The starting design is a 66-residue helical minibinder set against a PhnB-like domain-containing protein from Onygenales. Every structure and every change in binding described here comes from a computer model's assessment of the interface, not from measurement.

Target sequence: MSLPTFTVPSHKIHTCLWFEKDAIKAAEYYVSLFKNSRIVSSSDTLVTFVLDGQEISLLNGGTYYTLSPAASLFTICEDQDEIDRLWTALLADGGKESQCGWLTDKFGVSWQIVPRCLMEMMGDPDKEKAKRVMDAMLKSIKFDIATLKKALDGGD

Starting design: GFTEDERRYLPKITPEELEMAKAPLKQLMALANNGDGDEIFAEYFEDEDEMKEFVQKALIERLRAQ

Here is the predicted structure of the unmutated complex.
Amino acid sequence: MSLPTFTVPSHKIHTCLWFEKDAIKAAEYYVSLFKNSRIVSSSDTLVTFVLDGQEISLLNGGTYYTLSPAASLFTICEDQDEIDRLWTALLADGGKESQCGWLTDKFGVSWQIVPRCLMEMMGDPDKEKAKRVMDAMLKSIKFDIATLKKALDGGD
Amino acid sequence: GFTEDERRYLPKITPEELEMAKAPLKQLMALANNGDGDEIFAEYFEDEDEMKEFVQKALIERLRAQ
Repeated sequence: MSLPTFTVPSHKIHTCLWFEKDAIKAAEYYVSLFKNSRIVSSSDTLVTFVLDGQEISLLNGGTYYTLSPAASLFTICEDQDEIDRLWTALLADGGKESQCGWLTDKFGVSWQIVPRCLMEMMGDPDKEKAKRVMDAMLKSIKFDIATLKKALDGGD
Repeated sequence: GFTEDERRYLPKITPEELEMAKAPLKQLMALANNGDGDEIFAEYFEDEDEMKEFVQKALIERLRAQ
């Protein structure tokens, strides 16, 4: 049984990202980083995969278009180990850090690596606590949950 | 208002850096409050200038730590 070279995604809407080249290498890398992820189909032109249950296609379109931070994969992390692992992996071999949990990987894909608890802390009904967390978030590149919790608690 | 020391850092903040900080702040505030339709920063800031100053002070603190 041969691997299909093209399969229509199961949902009406899915994301397609323009790549210069090597879409299969990128897709294989991404599926290795997330649970519930697999390659669905691949060809020289188009690779379709599932990433944490979301269908994504990568188009080997050449150099005509370039991805930008204007579109990002917003990724919710549950703990610091997950943040650290993904941050390191996605920056490997030529990625670039940005601010507030943003990074661009070596393929030009932009990511936001955000702890779930940050949104809970910023929603604190005590406005002074929420503003301290906002301040800590603004000072961050990679999020550190302990630093955010210290800001919430006033440094106690 | 800014202190004299803070004003020394203001020129080091590019317009791009300022927008890159303001947008994630608004994004995360919206997610945290489930976007109930009210102007979200009116709960925290009197106006856009106050929010801009808040962001600038945080970025200045980050620059000082480098």

The binder's second helix lays L25, L28, M29, L31 and A32 across a hydrophobic target surface that includes F74, M119, M122, M134, M137 and L138. Its third and fourth helices, with the loop between them, meet the target helix running from K127 to K139. Throughout, residues numbered up to 66 are the binder's, and those with higher numbers are the target's.

R62, in the fourth helix, hydrogen-bonds to the target's Q99 and the backbone of L138, and rests against K139. Does R62->Q disrupt the binder's association with the target?

Prediction: No, association is essentially unaffected. Glutamine keeps the bond to Q99 and makes one to the K139 backbone, suggesting that a positive charge is dispensable here. The substitution is not carried forward.

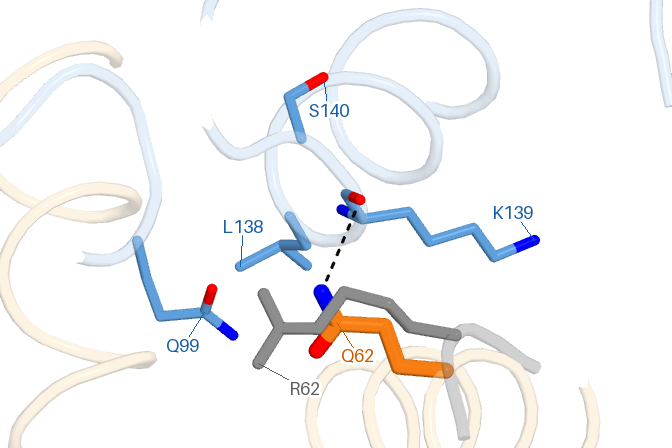
R62->Q, with the old side chain in gray, the new one in orange, and target residues Q99, L138, K139 and S140 in blue. Only one of the repeated predictions is pictured each time, with dashes for its possible hydrogen bonds; the discussion ignores those that don't recur across predictions.

L25, in the second helix, nestles among the target's M134, M137 and L138. Does the L25->W variant still hold onto the target as well as before?

Prediction: No, it holds on less well. Tryptophan touches M134 and M137 but loses L138, probably because its broad, rigid ring fits this space less neatly.

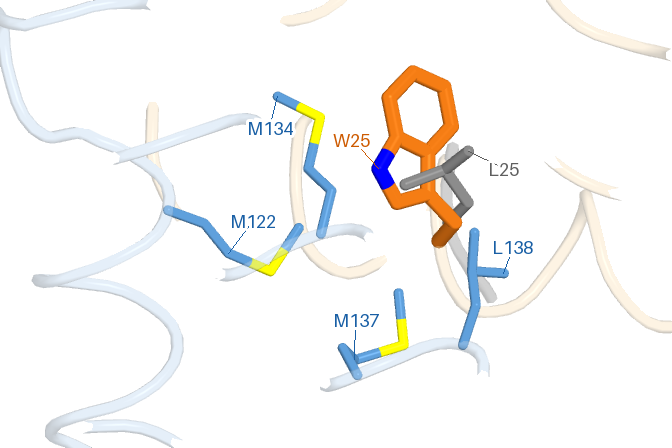
L25->W beside target residues M122, M134, M137 and L138.

F54, in the fourth helix, lies against the target's K131, M134, D135 and L138. Should F54->E be avoided?

Prediction: Yes, binding drops sharply. No reliable bound arrangement emerges, so new contacts cannot be assigned. Trading a large hydrophobic ring for a negative charge near D135 is a likely cause.

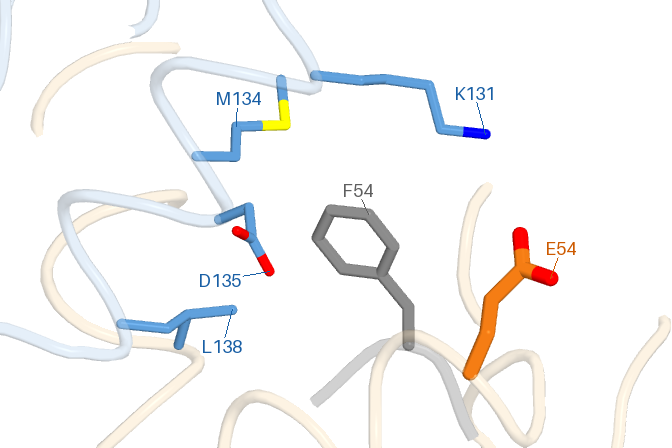
F54->E laid onto the earlier design's pose, with target residues K131, M134, D135 and L138.

Does L25->Q, which replaces the leucine touching the target's M134, M137 and L138, disrupt association?

Prediction: Yes, association is severely disrupted. The binder can no longer be placed with confidence. Glutamine is close to leucine in size, so the trouble probably lies in burying a polar amide among hydrophobic side chains.

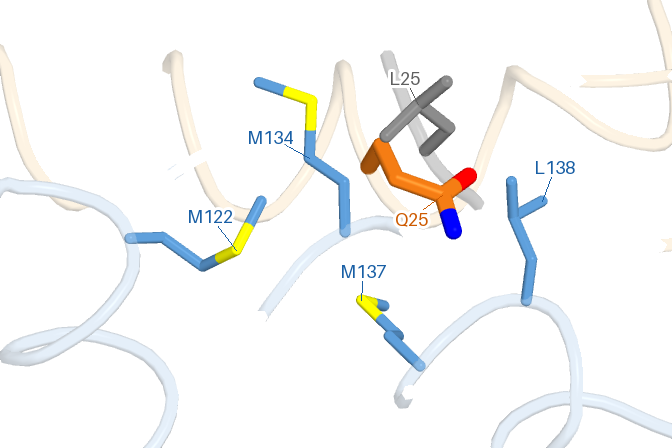
L25->Q with target residues M122, M134, M137 and L138.

A58, in the fourth helix, sits close against the target's L138 and K139. Does the A58->E variant hold on as well as before?

Prediction: No, it holds on far less well. Glutamate finds no steady partner, and F54 loses K131 and M134, although new contacts appear with K139, I141 and S98. A longer, charged side chain seems to upset the close approach that alanine allows.

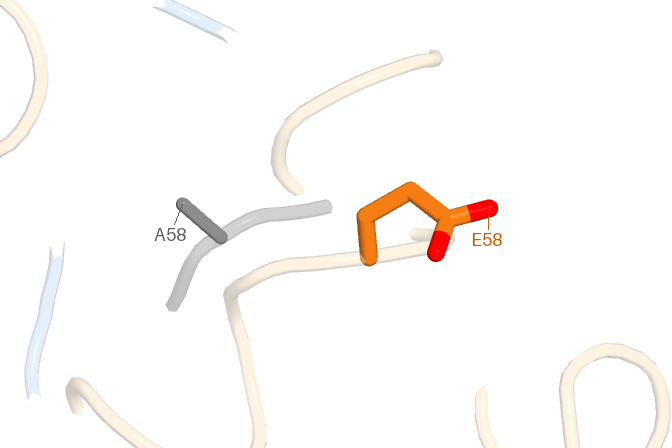
A58->E, with the old binder laid onto the new pose and no target residue near enough to draw.

E17, in the second helix, has a backbone hydrogen bond with the target's Q99. Should E17->I be avoided?

Prediction: Not necessarily; it's neutral. Isoleucine only grazes Q99, which suggests that the lost bond contributes little. E17 stays.

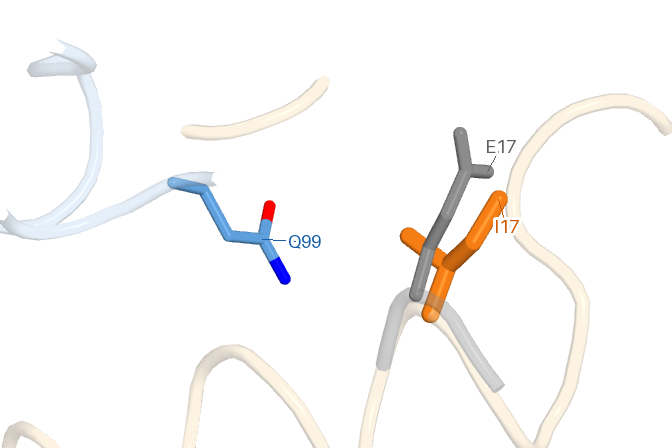
E17->I beside target residue Q99.

Does F54->R, which removes the ring lying on the target's K131, M134, D135 and L138, disrupt association?

Prediction: Yes, association is disrupted. Arginine forms a salt bridge with D135 but gives up the ring's other contacts, while the binder's Y44 gains D135 and loses K127. The charge pair apparently cannot make up for the lost hydrophobic packing.

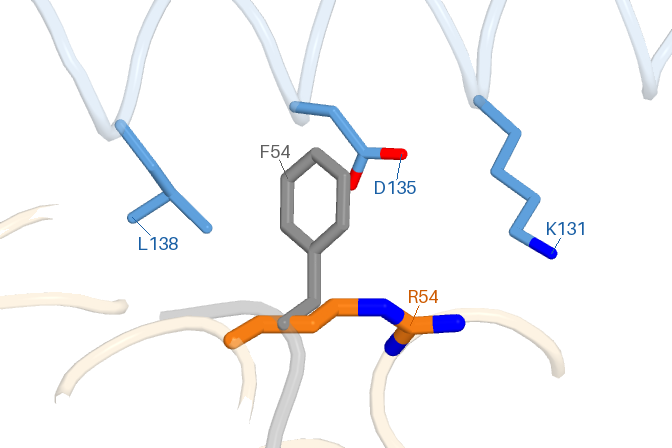
F54->R with target residues K131, D135 and L138, the old binder laid onto the new pose.

M29, in the second helix, touches the target's M134. Does the M29->I variant still hold onto the target as well as before?

Prediction: No, its hold is weaker. Isoleucine reaches both M122 and M134, while the neighboring L28 trades M122 for V114. These contacts do not readily explain the loss, and the starting design remains the best design so far.

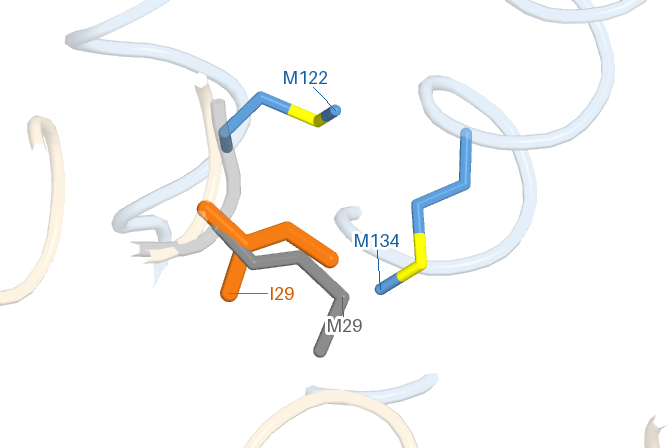
M29->I beside target residues M122 and M134.

F41, in the third helix, makes no lasting contact with the target. Should F41->L be avoided?

Prediction: No, it boosts binding. Leucine reaches M134, as does the binder's F45, although L28 loses L118 and L31 loses M119. The smaller side chain may let this part of the binder settle around M134. F41->L is carried forward into the best design so far.

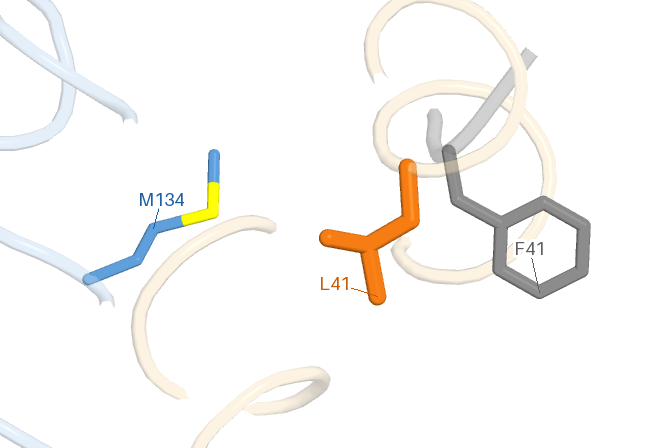
F41->L beside target residue M134.

L28, in the second helix, now contacts the target's F74, M122 and M137. Does L28->W disrupt association?

Prediction: Yes, association is weakened. Tryptophan keeps those partners and adds V114, L118 and M119, but the binder's Q27 loses its hydrogen bond to Q112. The bulky ring may buy its extra packing at the expense of that polar link.

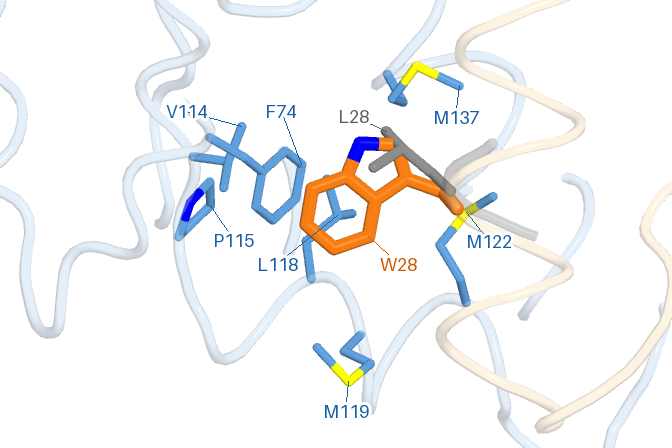
L28->W among target residues F74, V114, L118, M119, M122 and M137.

In the best design so far, M20 of the second helix only brushes the target's Q99. Does the M20->F variant hold on as well as before?

Prediction: Yes, about as well. Phenylalanine lies against Q99 and W102, but the added contact brings no clear benefit, and M20 stays.

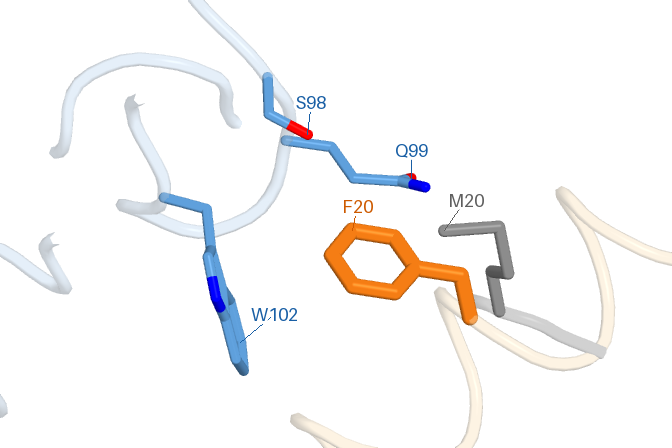
M20->F beside target residues S98, Q99 and W102.

K12, in the first helix, has no steady partner on the target. Should K12->L be avoided?

Prediction: Not necessarily; it's neutral. Leucine finds no partner either, as would be expected of a position outside the interface. The substitution is not kept.

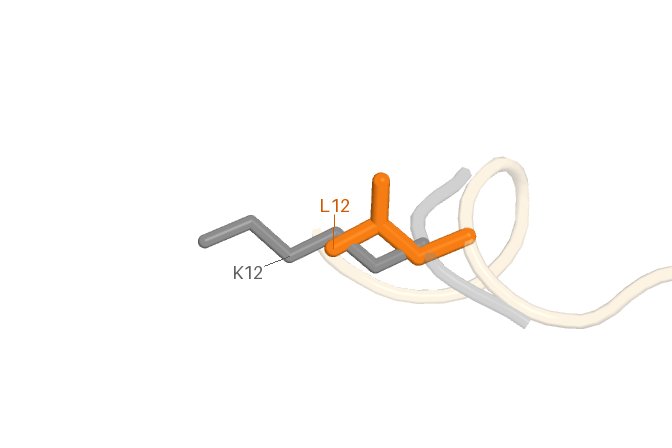
K12->L, with no target residue close enough to show.

P24, in the second helix, rests on the target's C100. Does P24->T disrupt the binder's association with the target?

Prediction: No, association is strongly promoted. Threonine keeps C100 and adds a hydrogen bond to W102. Nearby, M20 settles against P69 and Q99, and E17 regains its backbone bond with Q99. Both the new hydroxyl and the removal of a proline from a helix may help. P24->T joins F41->L in the best design so far.

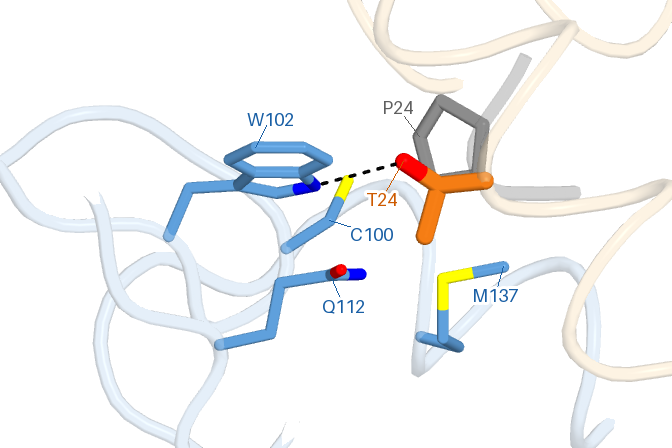
P24->T with target residues C100, W102, Q112 and M137.

L28 still touches the target's F74, M122 and M137. Does the L28->Y variant hold onto the target as well as before?

Prediction: Yes, about as well. Tyrosine adds V114, L118, M119 and F143, and hydrogen-bonds to Q112 and the C100 backbone, while T24 loses its contact with C100. These bonds may offset a cost of bulk that tryptophan could not, though the two were tried in different designs. L28 stays.

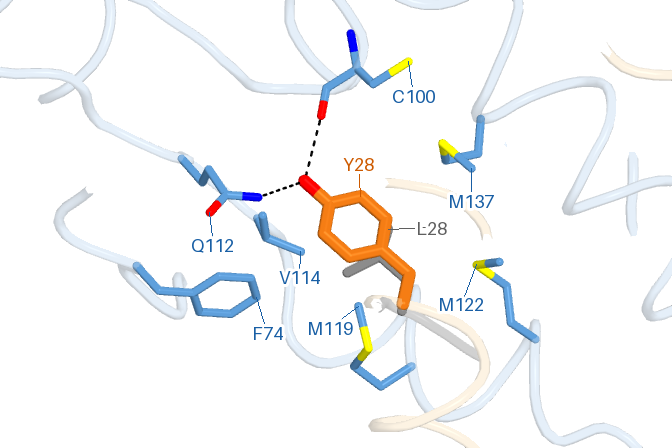
L28->Y among target residues F74, C100, Q112, V114, M119, M122 and M137.

Y44, in the third helix, lies along the target's K127, A130 and M134. Should Y44->F be avoided?

Prediction: Not necessarily; binding is about the same. Phenylalanine has the same partners, so the ring seems to matter more than the hydroxyl. Y44 is retained.

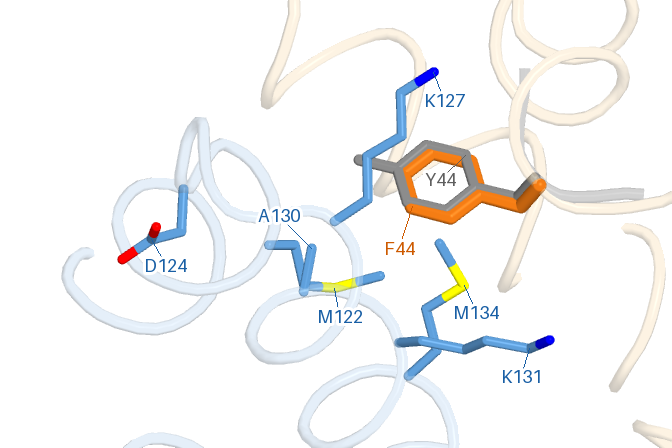
Y44->F with target residues M122, D124, K127, A130, K131 and M134.

L31, in the second helix, leans on the target's F74. Does L31->V disrupt association?

Prediction: No, association is essentially unchanged. Valine touches M119 instead of F74, apparently an even exchange of hydrophobic contacts. L31 stays.

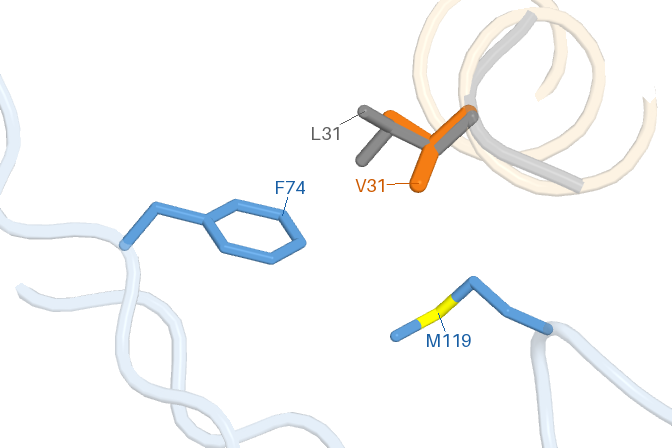
L31->V beside target residues F74 and M119.

With F41->L + P24->T in place, M29 touches both M122 and M134 on the target. Does the M29->I variant of this design hold on as well as the best design so far?

Prediction: Yes, about as well. Isoleucine keeps both methionines, while F45 loses M134. The same substitution was unfavorable in the starting design, so its effect seems to depend on the surrounding residues. It is not carried forward.

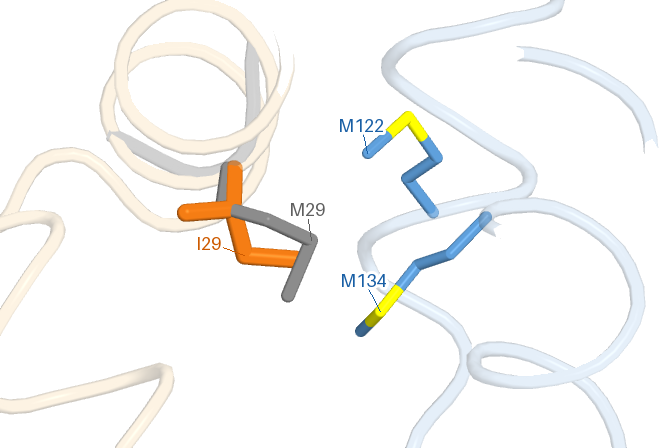
M29->I with target residues M122 and M134.

F45, in the loop after the third helix, contacts the target's K131 and M134. Should F45->D be avoided?

Prediction: Yes, binding drops steeply. Aspartate makes no steady contact, the binder shifts on the target, and I40 takes over from L41 against M134. The ring probably supports the hydrophobic cluster around M134 in a way that a short, charged side chain cannot.

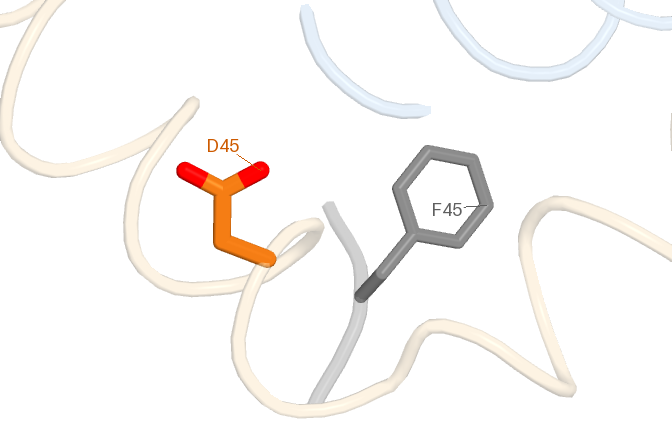
F45->D, with the old binder laid onto the new pose and no target residue near enough to draw.

The best design overall carries F41->L + P24->T. It is predicted to bind far better than the starting design, and its interface is modelled with confidence.

Final design: GFTEDERRYLPKITPEELEMAKATLKQLMALANNGDGDEILAEYFEDEDEMKEFVQKALIERLRAQ

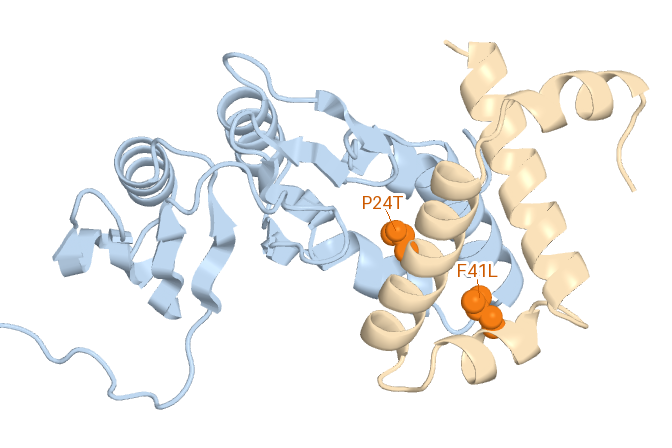
The whole final complex, with the target in pale blue, the binder in pale orange, and the side chains from F41->L + P24->T as orange spheres.

The predictions favor a binder that covers the target's M134, M137 and L138 with well-fitted hydrophobic side chains. That means leucine at binder position 25, leucine over phenylalanine at 41, phenylalanine at 45 and 54, and a small alanine at 58. Beside this patch, they favor threonine over proline at 24, where it can hydrogen-bond to the target's W102. At 28, leucine or tyrosine serves, each in a design with a hydrogen bond to the target's Q112. Binder positions 12, 17, 20, 31, 44 and 62 tolerate the one alternative tried at each, while methionine is the safer choice at 29.

The largest predicted losses come from polar or charged side chains in the hydrophobic patch: glutamine at 25, aspartate at 45, and glutamate at 54 or 58. Arginine at 54 and tryptophan at 25 or 28 are also best avoided, as a new salt bridge or a bigger ring does not by itself improve modelled binding to this target.